# A nanobody against the molybdopterin synthase sulfur carrier subunit

The nanobody covers a surface of the molybdopterin synthase sulfur carrier subunit, from the Terrabacteria group, made of strands, a helix and the loop near the C-terminus. Nonpolar side chains lie there alongside arginines and other polar residues. All structures and binding effects here come from evaluating computer-built complexes, with nothing measured.

Target: MASIRIPNVLRHHTEGARSVTVSASTVGEALEALFKQHPSLRDSLIPKSGDIFEAVNLFLNDTDIGSADRLDTQVSEGDSITILPAMAGG

Starting binder: QVQLQESGGGLVQPGGSLRLSCAASGSNFSDYDLGWYRQPPGKQREWVATIFDDGVTYYADSVKGRFAISRDNAKNTVYLQMNDLKPEDTAVYYCNAYGRYDHSWGQGTQVTVSS

Structure prediction before any mutation:
Amino acid sequence: MASIRIPNVLRHHTEGARSVTVSASTVGEALEALFKQHPSLRDSLIPKSGDIFEAVNLFLNDTDIGSADRLDTQVSEGDSITILPAMAGG
Amino acid sequence: QVQLQESGGGLVQPGGSLRLSCAASGSNFSDYDLGWYRQPPGKQREWVATIFDDGVTYYADSVKGRFAISRDNAKNTVYLQMNDLKPEDTAVYYCNAYGRYDHSWGQGTQVTVSS
Repeated sequence: MASIRIPNVLRHHTEGARSVTVSASTVGEALEALFKQHPSLRDSLIPKSGDIFEAVNLFLNDTDIGSADRLDTQVSEGDSITILPAMAGG
Repeated sequence: QVQLQESGGGLVQPGGSLRLSCAASGSNFSDYDLGWYRQPPGKQREWVATIFDDGVTYYADSVKGRFAISRDNAKNTVYLQMNDLKPEDTAVYYCNAYGRYDHSWGQGTQVTVSS
């Protein structure tokens, strides 16, 4: 199981939860599992272009996952994925 | 809605240190995630660091090991300790606060690193 840390600006989509636990083997699978549990997050995080990195930065533990190609990054038991609002380029 | 005011910017030589402060007023500071961003000359605003409401911190790779974000909820203040400053750290630094339904930006404070 891995955890996804939810920034405060998005916690109204997760019923106030600071984190969501999912079972997944990649970062992309973890995000899909998150969206299955909390569908309204999908509309907040995935722009019409489909590129989540237009809206957020993602960390796997303390490592910045900087591109869509990095969504295949492996996730292990006890890993933490963190969603940060992306304001760069804004 | 929270209002934010940065202070502590200035001119410093390479290798020097500065501590930025950002004072908040208005709403429940302890419920906000807080961050620092910067806008270098001629470039887009970029993320520097974030401190969550529970105190967990994240940093951009370019500042990791040199900058430290902290918060003092009793004083409604977030800080950015900047050590080993480099010319590429020159920018207007902005704090922001992310609440559940809102976020706010400060007006910015100039940091200039020049020999």

Numbering is sequential along each chain and follows no antibody scheme.

## Round 1: Y32F

The binder's Tyr32, in CDR1, only grazes target Asn8. With Y32F, the binder is predicted to stick about as well as the starting design, which stays. Phe32 grazes Asn8 too, so the hydroxyl seems to add little.

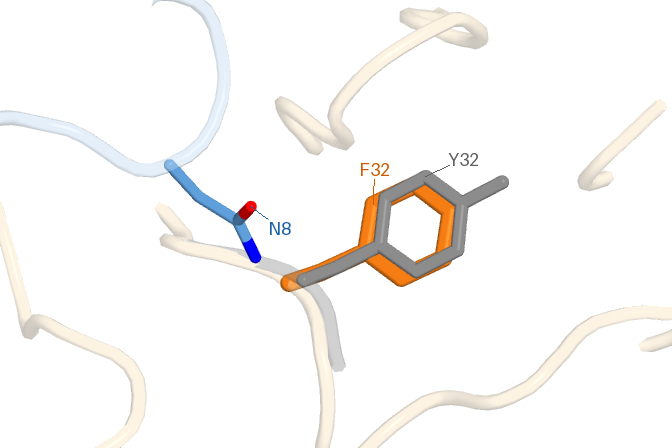
Y32F near target Asn8, with the old side chain gray, the new one orange and target residues blue. The close-ups each come from a single predicted structure, whose polar contacts are dashed; some don't hold up in repeat predictions, and the text doesn't count them.

## Round 2: R100D

In CDR3, Arg100 rests against target His12. The takeaway for R100D is that predicted binding holds steady, and the swap is not kept. Asp100 has no lasting contact, suggesting that the arginine's was dispensable.

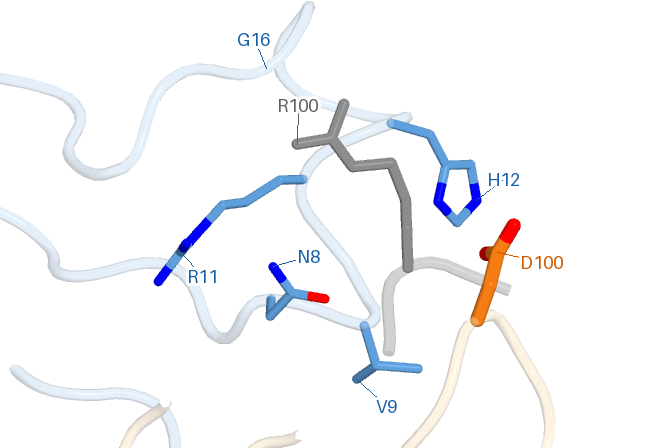
R100D with target Asn8, Val9, Arg11 and His12.

## Round 3: V56P

Val56, in CDR2, leans on target Arg5. If tested, V56P should come out ahead of the starting design, and it becomes the best design so far. Pro56 leans on the same arginine, so the contacts leave the gain unexplained.

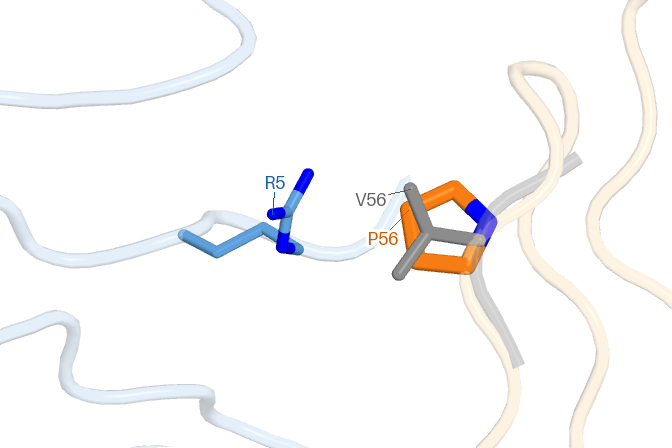
V56P beside target Arg5.

## Round 4: F52Y

Phe52, in CDR2, lies against target Arg5, Pro7, Thr82 and Leu84. Computed affinity after F52Y turns out lower, so Phe52 stays. Tyr52 keeps those neighbours and hydrogen-bonds to the backbone of target Ile83. Burying the hydroxyl may cost more than that bond repays.

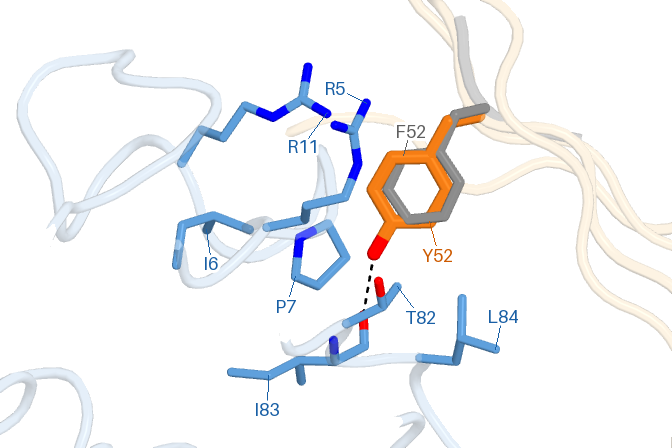
F52Y among target Arg5, Pro7, Thr82, Ile83 and Leu84.

## Round 5: D31S

Asp31, in CDR1, hydrogen-bonds through its backbone to target Asn8. The binder bearing D31S is expected to hold on as well as the best design so far, which stands. Ser31 makes the same bond, which needs no particular side chain.

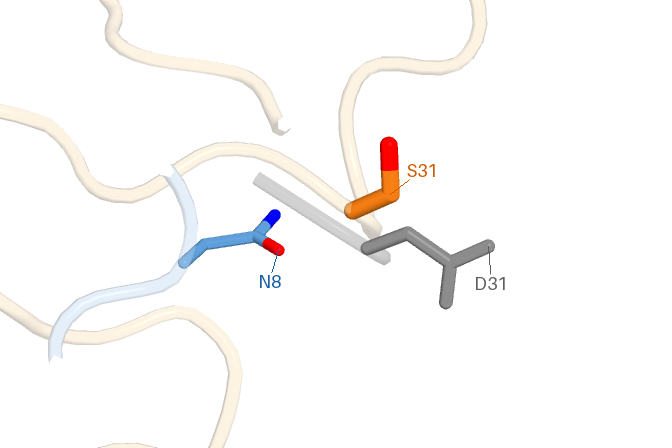
D31S beside target Asn8.

## Round 6: D33Y

Asp33, in CDR1, sits against target Asn8 and hydrogen-bonds to its backbone. With D33Y, predicted binding deteriorates, and the swap is dropped. The complex cannot be modelled reliably, so new contacts are unknown. A bulky ring probably cannot stand in for the short carboxylate.

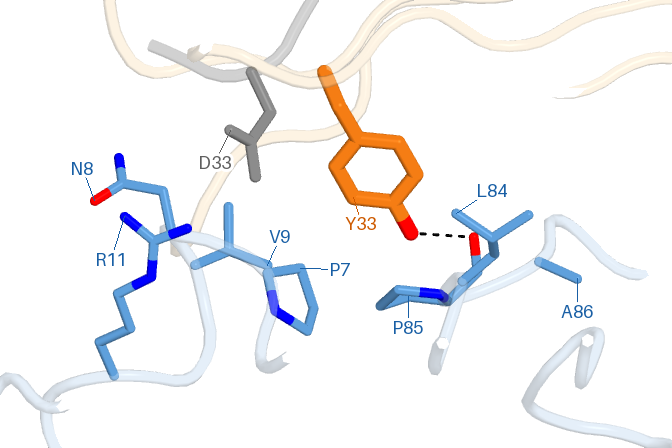
D33Y with target Pro7, Asn8, Val9 and Leu84.

## Round 7: Y32Q/F52M/Y58F

Binder Tyr32 brushes target Asn8, while Phe52 meets Arg5, Pro7, Thr82 and Leu84. Tyr58, in CDR2, hydrogen-bonds to target Arg5 and Thr82 and covers Phe59, Thr82 and Leu84. The trio should finish ahead of the best design so far, and it is carried forward.

Gln32 has no stable partner, Met52 keeps only Thr82, and Phe58 retains the packing without the hydrogen bonds. Binder Asp61 gains a hydrogen bond to target Ser67, while binder Tyr101 leaves His12. Flexible methionine and a less polar ring may suit this greasy patch, but no single swap can be credited.

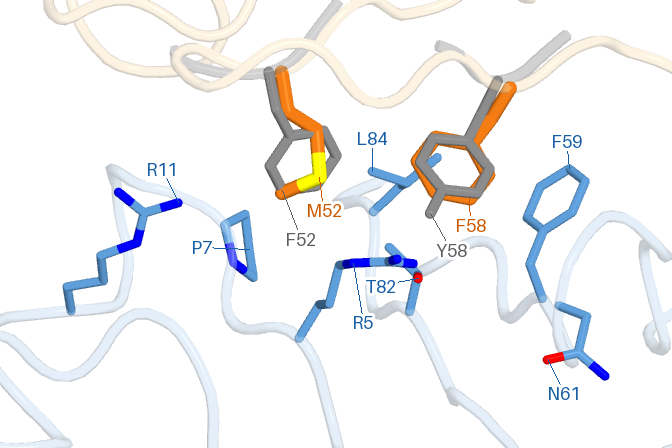
F52M and Y58F with target Arg5, Pro7, Phe59, Thr82 and Leu84.

## Round 8: T50E/P56L/Y98F

In CDR2, Thr50 touches target Leu84 and Pro56 touches Arg5. Tyr98, in CDR3, meets target Val9, Pro85 and Met87. Modelled affinity turns out essentially unchanged, and none of the swaps is kept.

Glu50 and Leu56 preserve their contacts, Phe98 keeps only Met87, and binder Tyr37 gains a hydrogen bond to the Met87 backbone. Gains and losses may be cancelling.

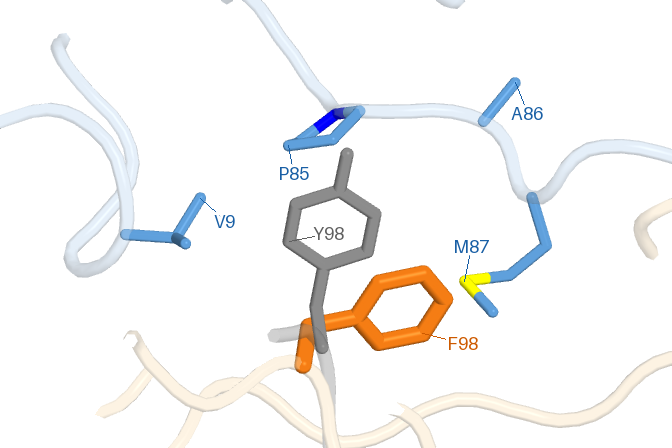
Y98F with target Val9, Pro85, Ala86 and Met87.

## Round 9: D33W/T50V/D53Q

Binder Asp33 bonds to the target's Asn8 backbone, Thr50 touches Leu84, and Asp53, in CDR2, forms salt bridges with Arg11 and Arg18. The binder bearing these swaps is predicted to stick far worse than the best design so far, and is discarded.

No dependable binding arrangement emerges. Another large ring at 33 and the lost charge at 53 are both plausible causes, though the three effects cannot be separated.

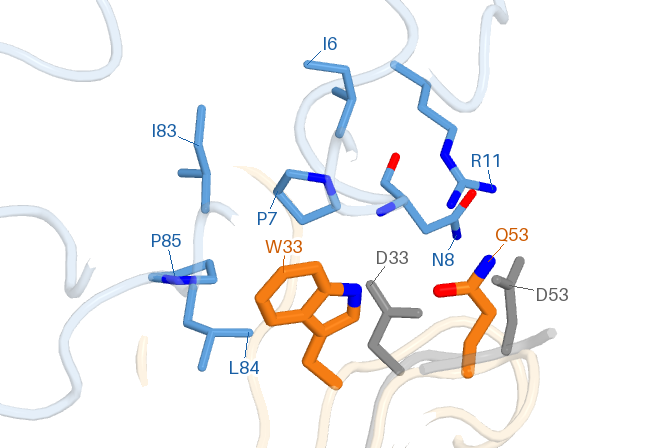
D33W and D53Q with target Pro7, Asn8, Arg11 and Leu84.

## Round 10: R100Y

Binder Arg100 now only skims target Asn8. For R100Y, predicted binding holds steady, so arginine stays. Tyr100 finds no regular partner. Binder Asn96 and Tyr98 reach target Ala88, and His103 reaches Gly89, apparently to no net benefit.

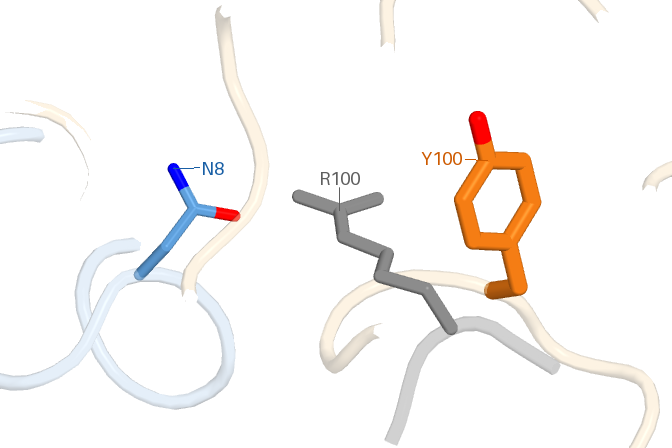
R100Y near target Asn8.

## Round 11: F58W

Binder Phe58 covers target Phe59, Thr82 and Leu84. If tested, F58W should fall behind the best design so far, and it is set aside. Trp58 covers the same residues and binder Met52 gains target Pro7, but the bond from binder Asp61 to target Ser67 disappears. The larger ring may nudge the neighbouring framework away.

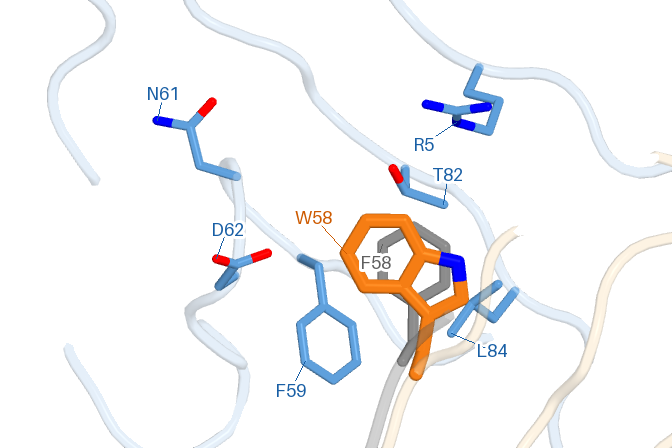
F58W with target Phe59, Thr82 and Leu84.

## Round 12: D31F

Binder Asp31 still reaches target Asn8 through its backbone. Computed affinity following D31F is about the same, and Asp31 remains. Phe31 preserves the bond, again suggesting that the side chain matters little.

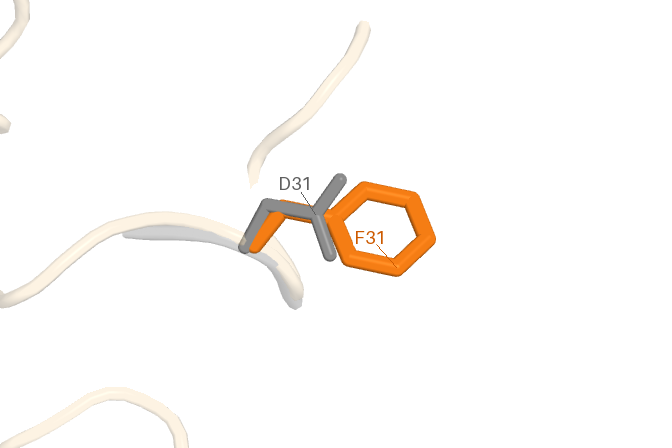
D31F, with no target residue close enough to draw.

## Round 13: Y98L

Binder Tyr98 lies against target Val9, Pro85 and Met87. With Y98L, the binder is predicted to stick far better than the best design so far, and takes its place.

Leu98 nestles against target Leu84 and Pro85. Binder Tyr101 gains a hydrogen bond to the Pro85 backbone, Arg45 reaches target Met87 and Met52 reaches Pro7, while Asp33 loses its packing on Asn8. The smaller, branched side chain probably lets CDR3 settle against the target's C-terminal loop.

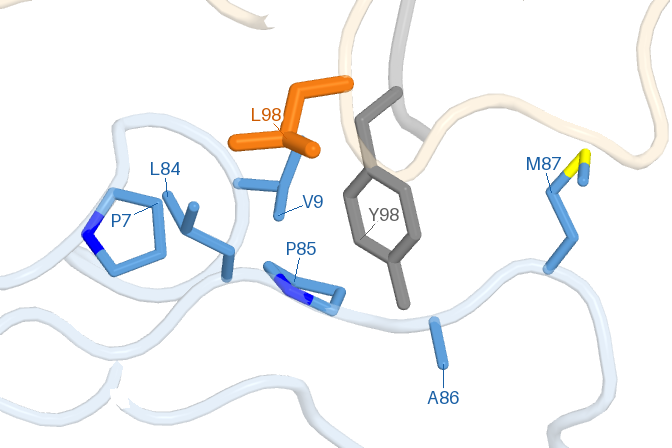
Y98L with target Val9, Leu84, Pro85 and Met87.

## Round 14: Q32Y/M52F/F58Y

These swaps restore three starting residues. Binder Gln32 has no steady partner, Met52 touches target Arg5, Pro7 and Thr82, and Phe58 covers Phe59, Thr82 and Leu84. Predicted binding deteriorates sharply, so the reversal is dropped.

Tyr32 grazes Asn8, Phe52 adds Leu84, and Tyr58 regains its hydrogen bonds to Arg5 and Thr82. However, binder Leu98 loses Leu84, Tyr101 loses its Pro85 bond, and Arg45 leaves Met87. The restored residues together may disturb the fit of CDR3.

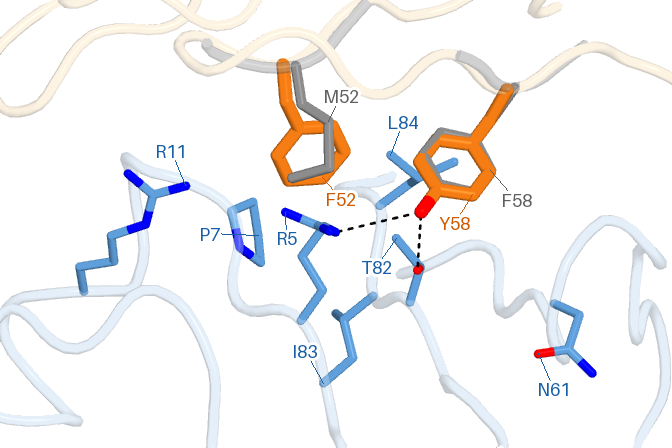
M52F and F58Y with target Arg5, Pro7, Thr82 and Leu84.

## Round 15: P56I

Binder Pro56 rests on target Arg5. P56I should come out level with the best design so far, and proline is retained. Ile56 also rests on Arg5, though binder Met52 loses target Thr82 and Asp54 loses its salt bridge to Arg18. Proline's rigidity therefore seems inessential.

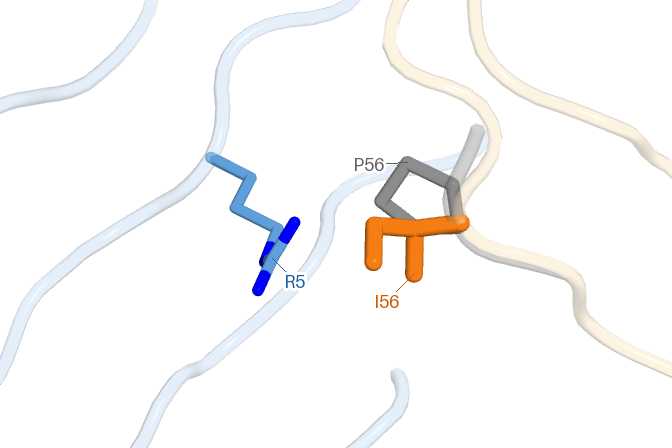
P56I beside target Arg5.

## Round 16: D31G/L98G/R100Q

Binder Asp31 has its backbone bond to target Asn8, Leu98 sits against Leu84 and Pro85, and Arg100 now touches Val9. Modelled affinity turns out lower, and the swaps are left behind.

Gly31 keeps its bond, Gly98 hardly reaches Val9 and Pro85, and Gln100 hydrogen-bonds to the backbones of target Ala55 and Ala86. Binder Tyr101 loses its Pro85 bond. Since positions 31 and 100 tolerate other swaps, removing the leucine is the likeliest cause, though it is not isolated.

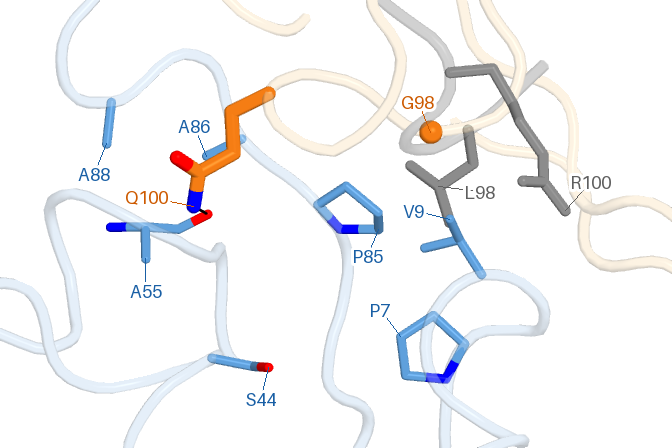
L98G and R100Q with target Val9, Ala55, Pro85 and Ala86.

## Round 17: L98F

Binder Leu98 contacts target Leu84 and Pro85. The binder bearing L98F is expected to stick far worse than the best design so far, so leucine stays.

Phe98 touches the same pair, but binder Tyr101 loses its Pro85 bond, Arg45 leaves target Met87, and Met52 leaves Thr82. Like tyrosine, phenylalanine seems too bulky to let its neighbours settle.

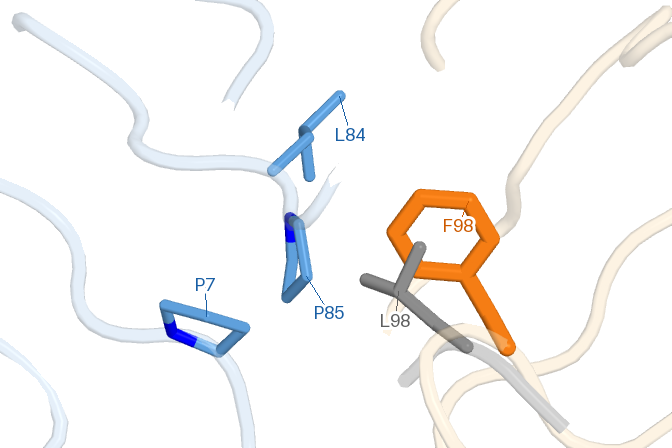
L98F with target Pro7, Leu84 and Pro85.

## The resulting design

The overall best carries Y32Q/F52M/V56P/Y58F/Y98L. Its interface is modelled with confidence, and it is predicted to bind far better than the starting design.

Final binder: QVQLQESGGGLVQPGGSLRLSCAASGSNFSDQDLGWYRQPPGKQREWVATIMDDGPTFYADSVKGRFAISRDNAKNTVYLQMNDLKPEDTAVYYCNALGRYDHSWGQGTQVTVSS

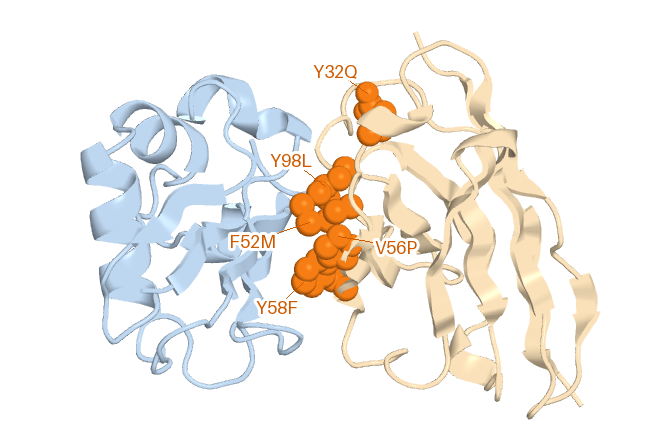
The whole final complex, with the target pale blue, the binder pale orange and side chains that differ from the start as orange spheres.

## What this target wants

The predictions favor moderately sized nonpolar side chains over the target's Pro7, Phe59, Thr82, Leu84 and Pro85. The clearest case is leucine at binder position 98, accompanied by Tyr101 bonding to the Pro85 backbone. Met52 and Phe58 are favored as a set with Gln32. Framework Trp47 covers target Phe59 and Leu84, while Tyr37, Arg45 and Trp105 gather around Met87.

On the polar side, the models favor keeping binder Asp33 for the target's Asn8 backbone and, less certainly, Asp53 for Arg11 and Arg18. Proline or isoleucine suits position 56 beside target Arg5, and positions 31 and 100 accept varied side chains.

The predictions argue against aromatic rings at binder positions 33 and 98, tyrosine at 52, tryptophan at 58 and probably glycine at 98. An added hydrogen bond or a larger ring does not by itself improve modelled binding here.